The starting design was a 122-residue nanobody directed at ParE, the toxin of a type II toxin-antitoxin system from Weeksellaceae. All structures and binding outcomes described here were computed, and none was measured.

Target sequence: MFEIIWENQASEEFLEILEYWNNHNGSNSYSRKLFVEIKEAEELLEKNPEAGSETNFKKVKRLIILDNFSLFYTVSKKENYIYILSIWDNRRNPNLLNFK

Starting nanobody: QVQLQESGGGLVQAGGSLRLSCAVSGSTSNIFVVGWYRQAPGKQREFVASILENDIIVYRDSVKGRFTISRDNAKNTVYLQMNSLKPEDTAVYYCNASTYDKDRGRIIYEYWGQGTQVTVSS

Here is the predicted structure of the unmutated complex.
Amino acid sequence: MFEIIWENQASEEFLEILEYWNNHNGSNSYSRKLFVEIKEAEELLEKNPEAGSETNFKKVKRLIILDNFSLFYTVSKKENYIYILSIWDNRRNPNLLNFK
Amino acid sequence: QVQLQESGGGLVQAGGSLRLSCAVSGSTSNIFVVGWYRQAPGKQREFVASILENDIIVYRDSVKGRFTISRDNAKNTVYLQMNSLKPEDTAVYYCNASTYDKDRGRIIYEYWGQGTQVTVSS
Repeated sequence: MFEIIWENQASEEFLEILEYWNNHNGSNSYSRKLFVEIKEAEELLEKNPEAGSETNFKKVKRLIILDNFSLFYTVSKKENYIYILSIWDNRRNPNLLNFK
Repeated sequence: QVQLQESGGGLVQAGGSLRLSCAVSGSTSNIFVVGWYRQAPGKQREFVASILENDIIVYRDSVKGRFTISRDNAKNTVYLQMNSLKPEDTAVYYCNASTYDKDRGRIIYEYWGQGTQVTVSS
């Protein structure tokens, strides 16, 4: 079983998305669905690290969540870790996407 | 079924503090978020704060730094510590929780308490 490790960037992005939706959307249903879908994605990746699609970033895979979000991750088979690098709103300018 | 019971509301002077409690009972194992909402007369209900099962905490911008949400799992109780209260914080405060059961149709259920009145006088 792989262990999920959230990098600081991804954790900050997730909090910002939750804050935005809870503060600006008239309904909390979307932020609740996003949380549940993230939990489902983590469970999937723990069992099947190769489930995501390849990306143009070397060794980085992506999983689509709720139609509009991408979960970017990398797999360390040596450590049995999955590093969550970014949660990205696909409606944003893709040129702003980066990983450290 | 989940039952939510609020307490701790009351009348307080501006600048004062109150601590709200939400006692959670019933079938609590599938709860993934507990939070606070408020509704002032003639206004729509608005988000205040929430705490998720993985301890992620989210605040409404206008209460950030003044309000603190916390949880005591031994007592199945969620707290809202409200400091530096302002007249615009006057509202009925509601506890809210959501459950998720992926084995029963992957449905999110939502539950509300009865509310507790908070009144902040100038």

Residues are numbered sequentially along each chain, not by an antibody scheme. The nanobody lay across two target helices and their connecting loop. Its CDR2 covered the target's Phe14, Leu18 and Phe35, while Phe32 in CDR1 rested on Arg32, Phe35 and Val36. CDR3 formed salt bridges with the target's Arg32, Glu40 and Glu43, and the framework met Glu19, Asn22, Asn23 and Asn28.

Each trial edited the template, meaning the best design up to that point. Throughout, edited residues belong to the binder and the partners they touch belong to the target.

## Trial 1

L52F replaced a CDR2 leucine lying on the target's Phe35, and I108W a CDR3 isoleucine against Lys33 and Val36. The pair was predicted to stabilize the complex and became the template. Both new rings kept the old partners, Trp108 also reached Arg32, and the binder's Phe47 gained a backbone hydrogen bond to Gly26. Aromatic packing on Phe35 may have helped, although neither edit was tested alone.

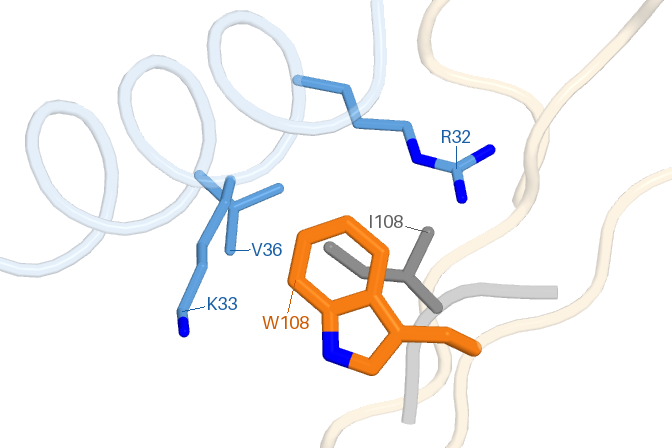
I108W beside the target's Arg32, Lys33 and Val36, with the old side chain gray, the new one orange and target residues blue. These views use one predicted model apiece and draw its polar contacts as dashes; a bond that most other predictions lack is treated as absent in the text.

## Trial 2

V33L and I57P changed residues that only grazed the target, at Asn28 and Arg32 and at Leu15 respectively, while W108I removed the ring from Arg32, Lys33 and Val36. Predicted affinity fell far below the template's. The nanobody adopted a different pose, with Leu33 on Phe35 and Ile108 on Ser11, Phe14 and Leu15. The contacts did not reveal which edit prompted the move.

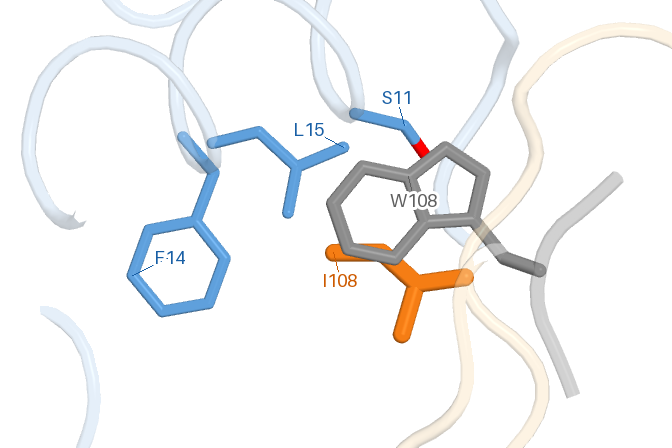
W108I with the target's Ser11, Phe14 and Leu15, the old binder laid onto the new pose.

## Trial 3

E53W replaced a glutamate that lay against Phe35 and paired with Lys39, and R106N an arginine that paired with Glu37 and Glu40. Relative to the template, the variant was predicted to be a much poorer binder. It could not be placed reliably on the target. Neither replacement is charged, so the loss of salt bridges was a plausible cause.

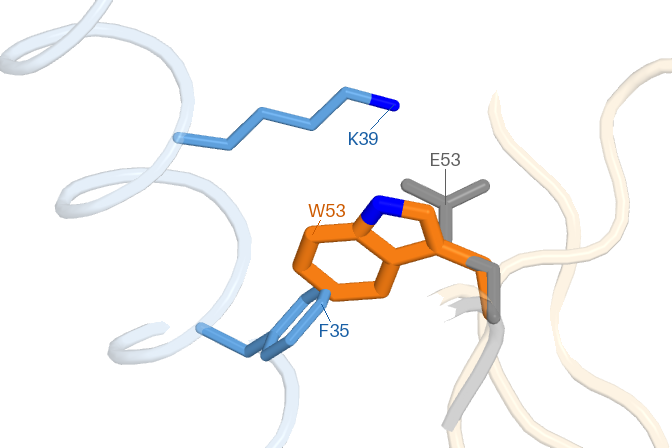
E53W near the target's Phe35 and Lys39, overlaid on the template's pose.

## Trial 4

S50G removed a side chain that brushed Asn22, F52H altered the ring on Phe35, and R106E reversed the charge facing Glu37 and Glu40. These edits sharply reduced predicted binding, and no dependable pose emerged. Glu106 would probably repel the target's glutamates, and histidine is a more polar partner for Phe35, but their effects could not be separated.

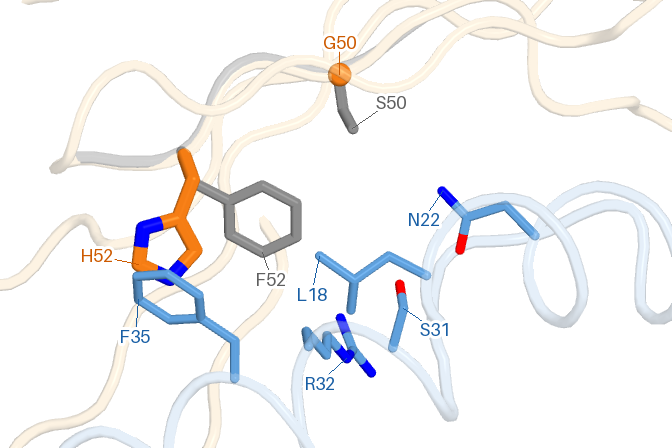
F52H and S50G near the target's Leu18, Asn22 and Phe35, overlaid on the template's pose.

## Trial 5

F32I, F52I and Y100S removed three rings. Phe32 had covered Arg32, Phe35 and Val36, Phe52 had touched Phe35, and Tyr100 had lain on Val36 and hydrogen-bonded to Glu40. The prediction placed the variant far below the template. Ile52 reached Leu18 and Phe35, but Ile32 and Ser100 made no lasting contact and the pose shifted. Too much packing surface may have gone at once.

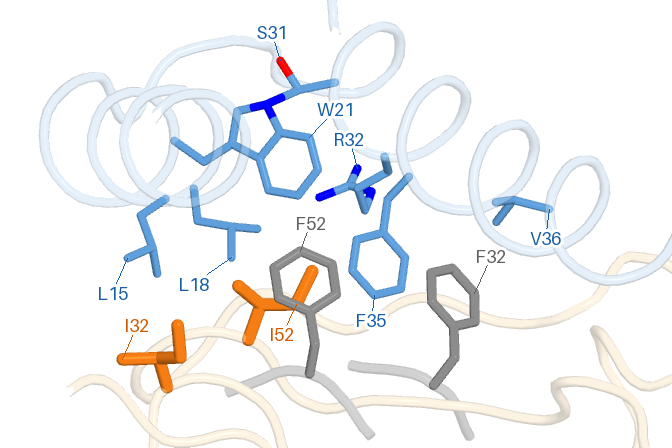
F52I and F32I among the target's Leu18, Arg32, Phe35 and Val36.

## Trial 6

F32Y added a hydroxyl to the ring over Arg32, Phe35 and Val36, I57V shortened a residue skimming Leu15, and S98P replaced a serine hydrogen-bonded to Arg32. The computed stability of the complex was essentially unchanged, and the template was kept. Tyr32 additionally reached Lys39, and Pro98 lay against Asn28, Ser29 and Arg32. This packing may have offset the hydrogen bonds lost from the binder's positions 98 and 100.

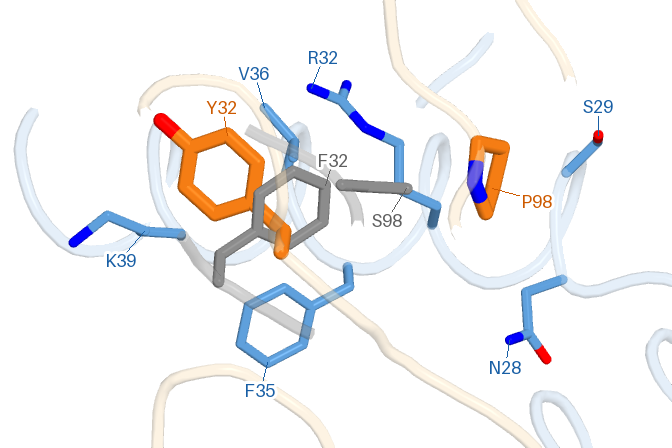
F32Y and S98P with the target's Asn28, Arg32, Phe35 and Lys39.

## Trial 7

F32L replaced the ring on Arg32, Phe35 and Val36, and Y100T the one on Val36 and Glu40. Predicted affinity stood about level with that of the template, which was retained. Leu32 touched only Arg32 and Thr100 had no stable partner, while the binder's Val33 and Tyr37 gained contacts around the target's loop. These gains may have compensated; evidently neither ring was indispensable here.

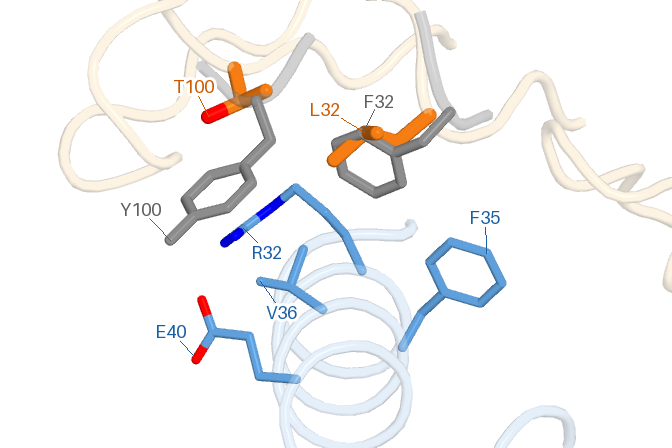
F32L and Y100T with the target's Arg32, Phe35, Val36 and Glu40.

## Trial 8

V33L lengthened a side chain just short of Asn28 and Arg32, I57P changed one at the edge of Leu15, and Y109E replaced a residue with no consistent target contact. The model rated this a better binder, and it became the template. Leu33 now pressed against Asn28, as did the binder's Phe47, while Ser50 hydrogen-bonded to it and Phe52 reached Leu18. Pro57 and Glu109 added no contacts, so a closer fit around Asn28 was a likely explanation. V33L and I57P had also appeared in trial 2, showing how much an outcome depended on accompanying edits.

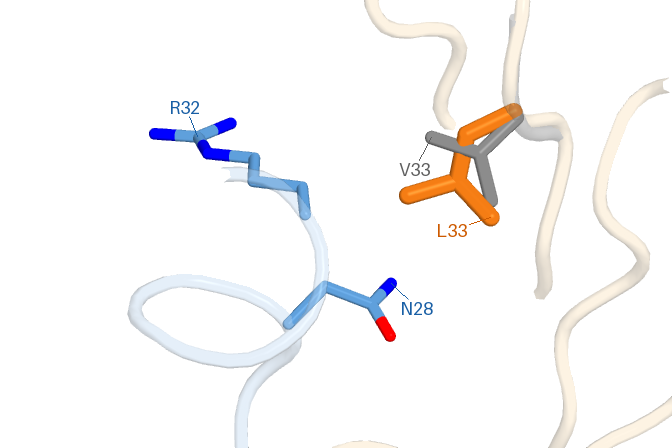
V33L beside the target's Asn28 and Arg32.

## Trial 9

L33F enlarged the residue on Asn28, Y100W the ring on Val36 and Glu40, and K102R the basic residue that touched Glu40 and paired with Glu43. Together they greatly weakened predicted binding. The model found no convincing placement, perhaps because three bulkier side chains crowded the interface.

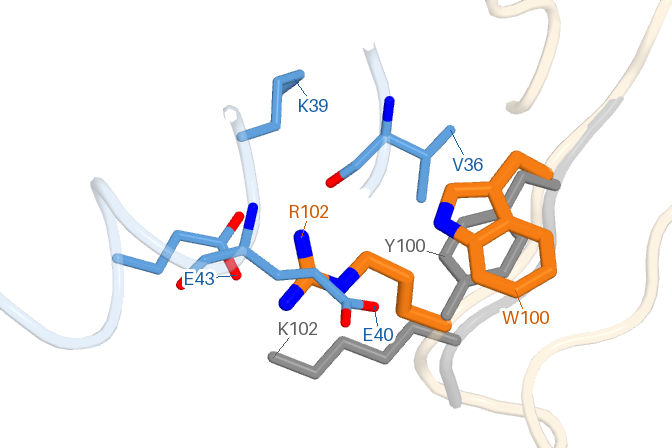
Y100W and K102R near the target's Val36, Glu40 and Glu43, overlaid on the template's pose.

## Trial 10

E53N neutralized the glutamate touching Phe35 and paired with Lys39, and S98D put an acid where serine had hydrogen-bonded to Arg32. The variant ranked far beneath the template in predicted binding. Asn53 kept only Phe35, whereas Asp98 formed a salt bridge with Arg32. The new pair may not have repaid the loss at Lys39 or the cost of partly burying a carboxylate.

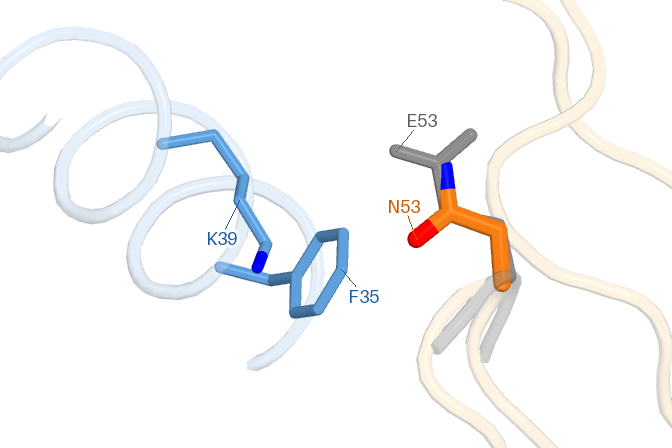
E53N beside the target's Phe35 and Lys39.

## Trial 11

I31V trimmed a residue with no regular target partner, N54G removed a side chain on Phe35, and W108I replaced the ring on Arg32, Lys33 and Val36. The combination was predicted to make the complex more stable and became the template. Ile108 held Lys33 and Val36, while Val31 and Gly54 made no sustained contact. Elsewhere, the binder's Ile56 gained Leu15 and the backbone of Tyr59 bonded to Glu19. Glycine may have let CDR2 settle more closely, and tryptophan at 108 was evidently dispensable in this setting.

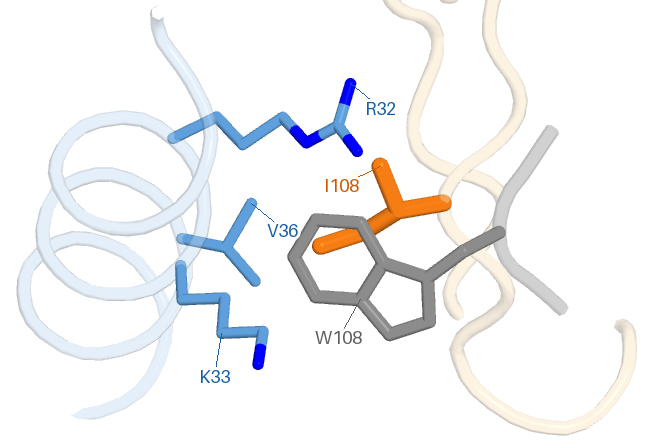
W108I beside the target's Arg32, Lys33 and Val36.

## Trial 12

F32L changed the ring on Arg32, Phe35 and Val36, P57Y enlarged a residue bordering Leu15 and Glu19, and Y100F removed the hydroxyl bonded to Glu40. Computed affinity dropped well below the template's. Leu32 kept all three partners, Phe100 kept only Val36, and Tyr57 remained peripheral, but CDR2 lost its recent contacts with Leu15 and Glu19. Since trial 7 had tolerated both Leu32 and loss of the Glu40 bond, Tyr57 was a reasonable suspect, though an unproven one.

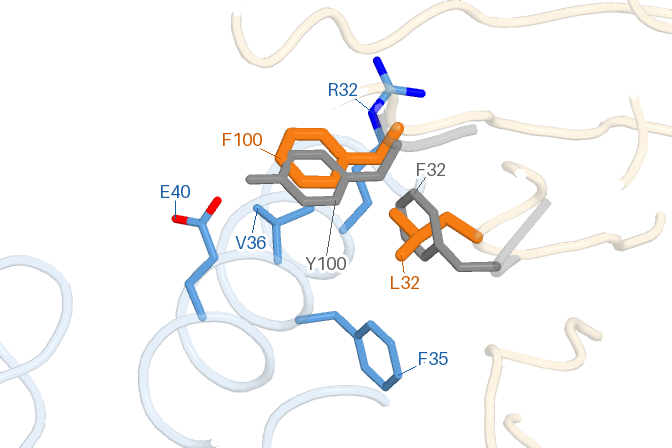
F32L and Y100F with the target's Arg32, Phe35, Val36 and Glu40.

## Trial 13

V58R put a charge where valine lay on Leu18 and Glu19, Y59N changed a residue whose backbone bonded to Glu19 and Asn23, and K102Y replaced the lysine paired with Glu43. The result was modelled as a far poorer binder, with no trustworthy pose. Arginine probably suited the nonpolar Leu18 badly, and tyrosine could not replace a salt bridge.

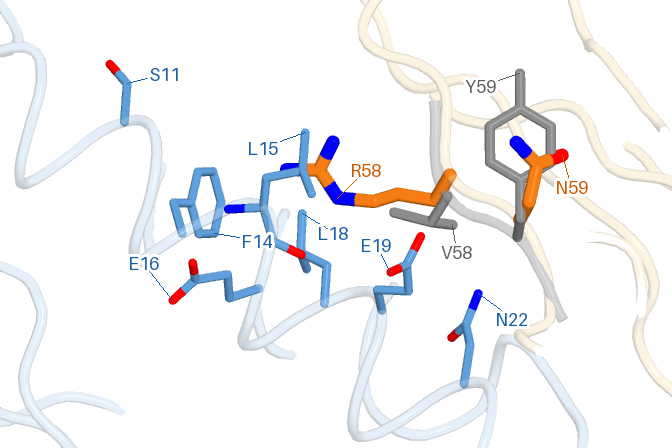
V58R and Y59N near the target's Leu15, Leu18, Glu19 and Asn22, overlaid on the template's pose.

## Trial 14

I56L reshaped the residue on Phe14 and Leu15, P57L replaced the proline near Leu15 and Glu19, and E110K reversed the charge paired with Arg32. Predicted binding was severely reduced, and the pose could not be established. Repulsion between Lys110 and the target's Arg32 was the simplest reading, though the CDR2 edits may have contributed.

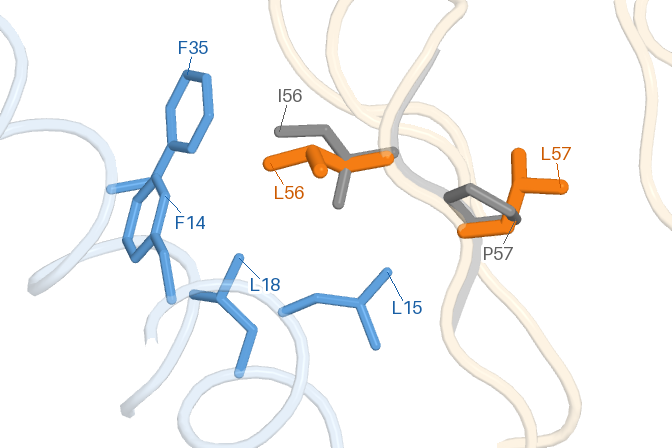
I56L and P57L near the target's Phe14, Leu15 and Leu18, overlaid on the template's pose.

## Trial 15

L33K introduced a charge where leucine lay on Asn28 and Arg32, and E110D shortened the acid paired with Arg32. The calculation put this variant far behind the template. Asp110 kept the salt bridge, but Lys33 scarcely met Arg32, the pose shifted, and the framework lost hydrogen bonds to Gly26 and Asn28. A lysine beside the target's arginine was probably unfavorable.

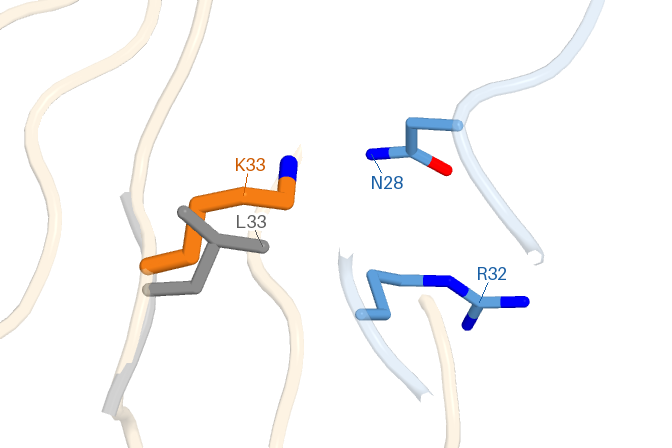
L33K beside the target's Asn28 and Arg32.

## Trial 16

V31I changed a residue without a persistent contact, P57K one fringing Leu15 and Glu19, and I108L one resting on Lys33 and Val36. The complex was predicted to be about as stable as before, so the template stayed. Ile31 and Lys57 remained peripheral, and Leu108 moved onto Arg32. That arginine lost its salt bridge to the binder's Glu110 but gained a hydrogen bond from Ser98, possibly an even exchange.

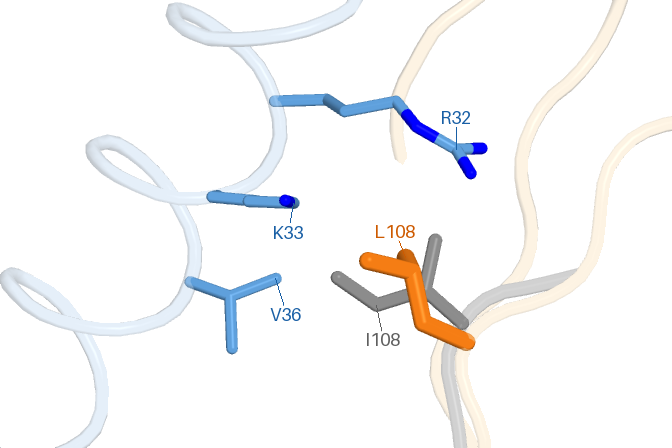
I108L beside the target's Arg32, Lys33 and Val36.

## Trial 17

F52N replaced the ring lying on Leu18, Ser31 and Phe35, and P57K again changed the proline near Leu15 and Glu19. Expected affinity stood far below the template's. Asn52 retained only Phe35, and the binder shifted, losing contacts with Ser27 and Asn28. Because Lys57 had been tolerated in trial 16, the likelier cause was a small polar residue failing to cover this hydrophobic patch.

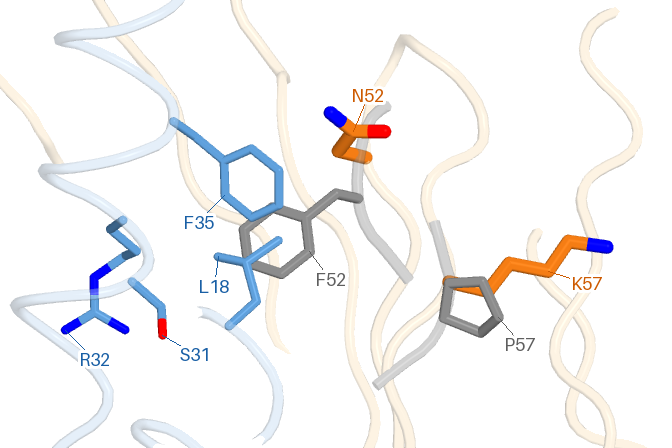
F52N and P57K with the target's Leu18, Ser31 and Phe35.

## Trial 18

S50Y enlarged the serine hydrogen-bonded to Asn28, and P57W the proline alongside Leu15 and Glu19. The pair made a much weaker binder in the prediction. Tyr50 still bonded to Asn28 and also packed against it, while Trp57 hardly engaged the target. The binder's Ile56 lost Leu15 and Tyr59 lost Glu19, suggesting that the added bulk displaced CDR2.

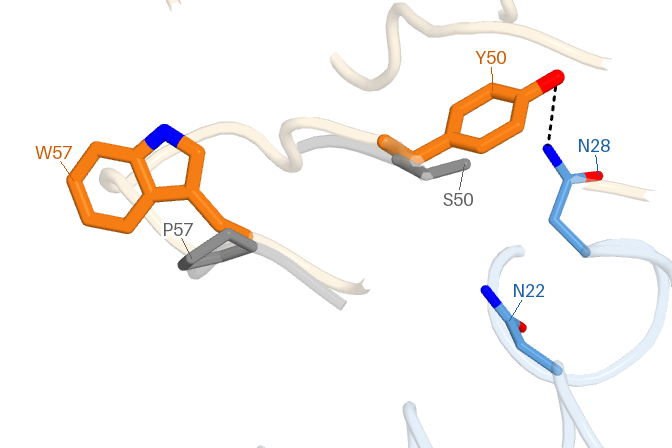
S50Y and P57W with the target's Asn22 and Asn28.

## Trial 19

S50L replaced the serine bonded to Asn28, and R106Y the arginine paired with Glu40. These edits cut predicted binding substantially. Leu50 touched Asn28 without a hydrogen bond, and Tyr106 lay on Val36 and Glu40 and bonded to Glu43. The new contacts apparently did not make up for the lost salt bridge and the binder's Ile56 leaving Phe14 and Leu15.

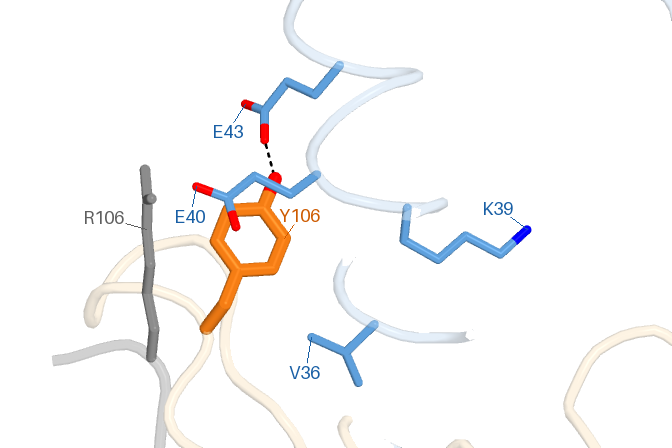
R106Y among the target's Val36, Lys39, Glu40 and Glu43.

## The final design

The best design was that of trial 11, carrying I31V, V33L, L52F, N54G, I57P and Y109E, with position 108 back at isoleucine. It was predicted to bind far better than the starting nanobody, through a confidently modelled interface.

Final nanobody: QVQLQESGGGLVQAGGSLRLSCAVSGSTSNVFLVGWYRQAPGKQREFVASIFEGDIPVYRDSVKGRFTISRDNAKNTVYLQMNSLKPEDTAVYYCNASTYDKDRGRIIEEYWGQGTQVTVSS

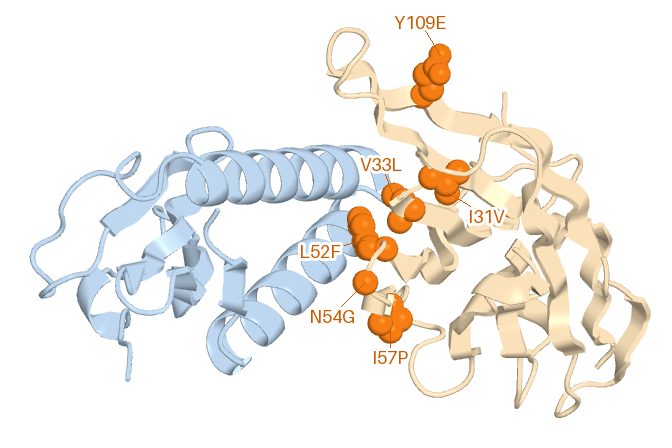
The final complex, with the target pale blue, the binder pale orange and side chains differing from the start as orange spheres.

Because edits always came in groups, preferences at single positions remained inferences. The predictions favored hydrophobic cover for the target's Phe14, Leu15, Leu18 and Phe35, supplied by the binder's Phe52, Ile56 and Val58. Around the target's Gly26 and Asn28, they favored leucine at binder position 33, a small hydrogen-bonding serine at 50, and the framework's Tyr37 and Phe47. The binder's Phe32, Tyr100 and Ile108 covered the target's Val36, but each could be replaced in some combinations.

The predictions also favored complementary charges: acids at binder positions 53 and 110 near the target's Lys39 and Arg32, and bases at 102 and 106 facing Glu43 and Glu40. Every variant that changed one of these four residues fared much worse, although not every salt bridge persisted in the better models. The combinations to avoid were those that removed or reversed these charges, put polar residues at 52 or a charge at 33 or 58, enlarged 50, or placed large aromatic rings at 33 or 57.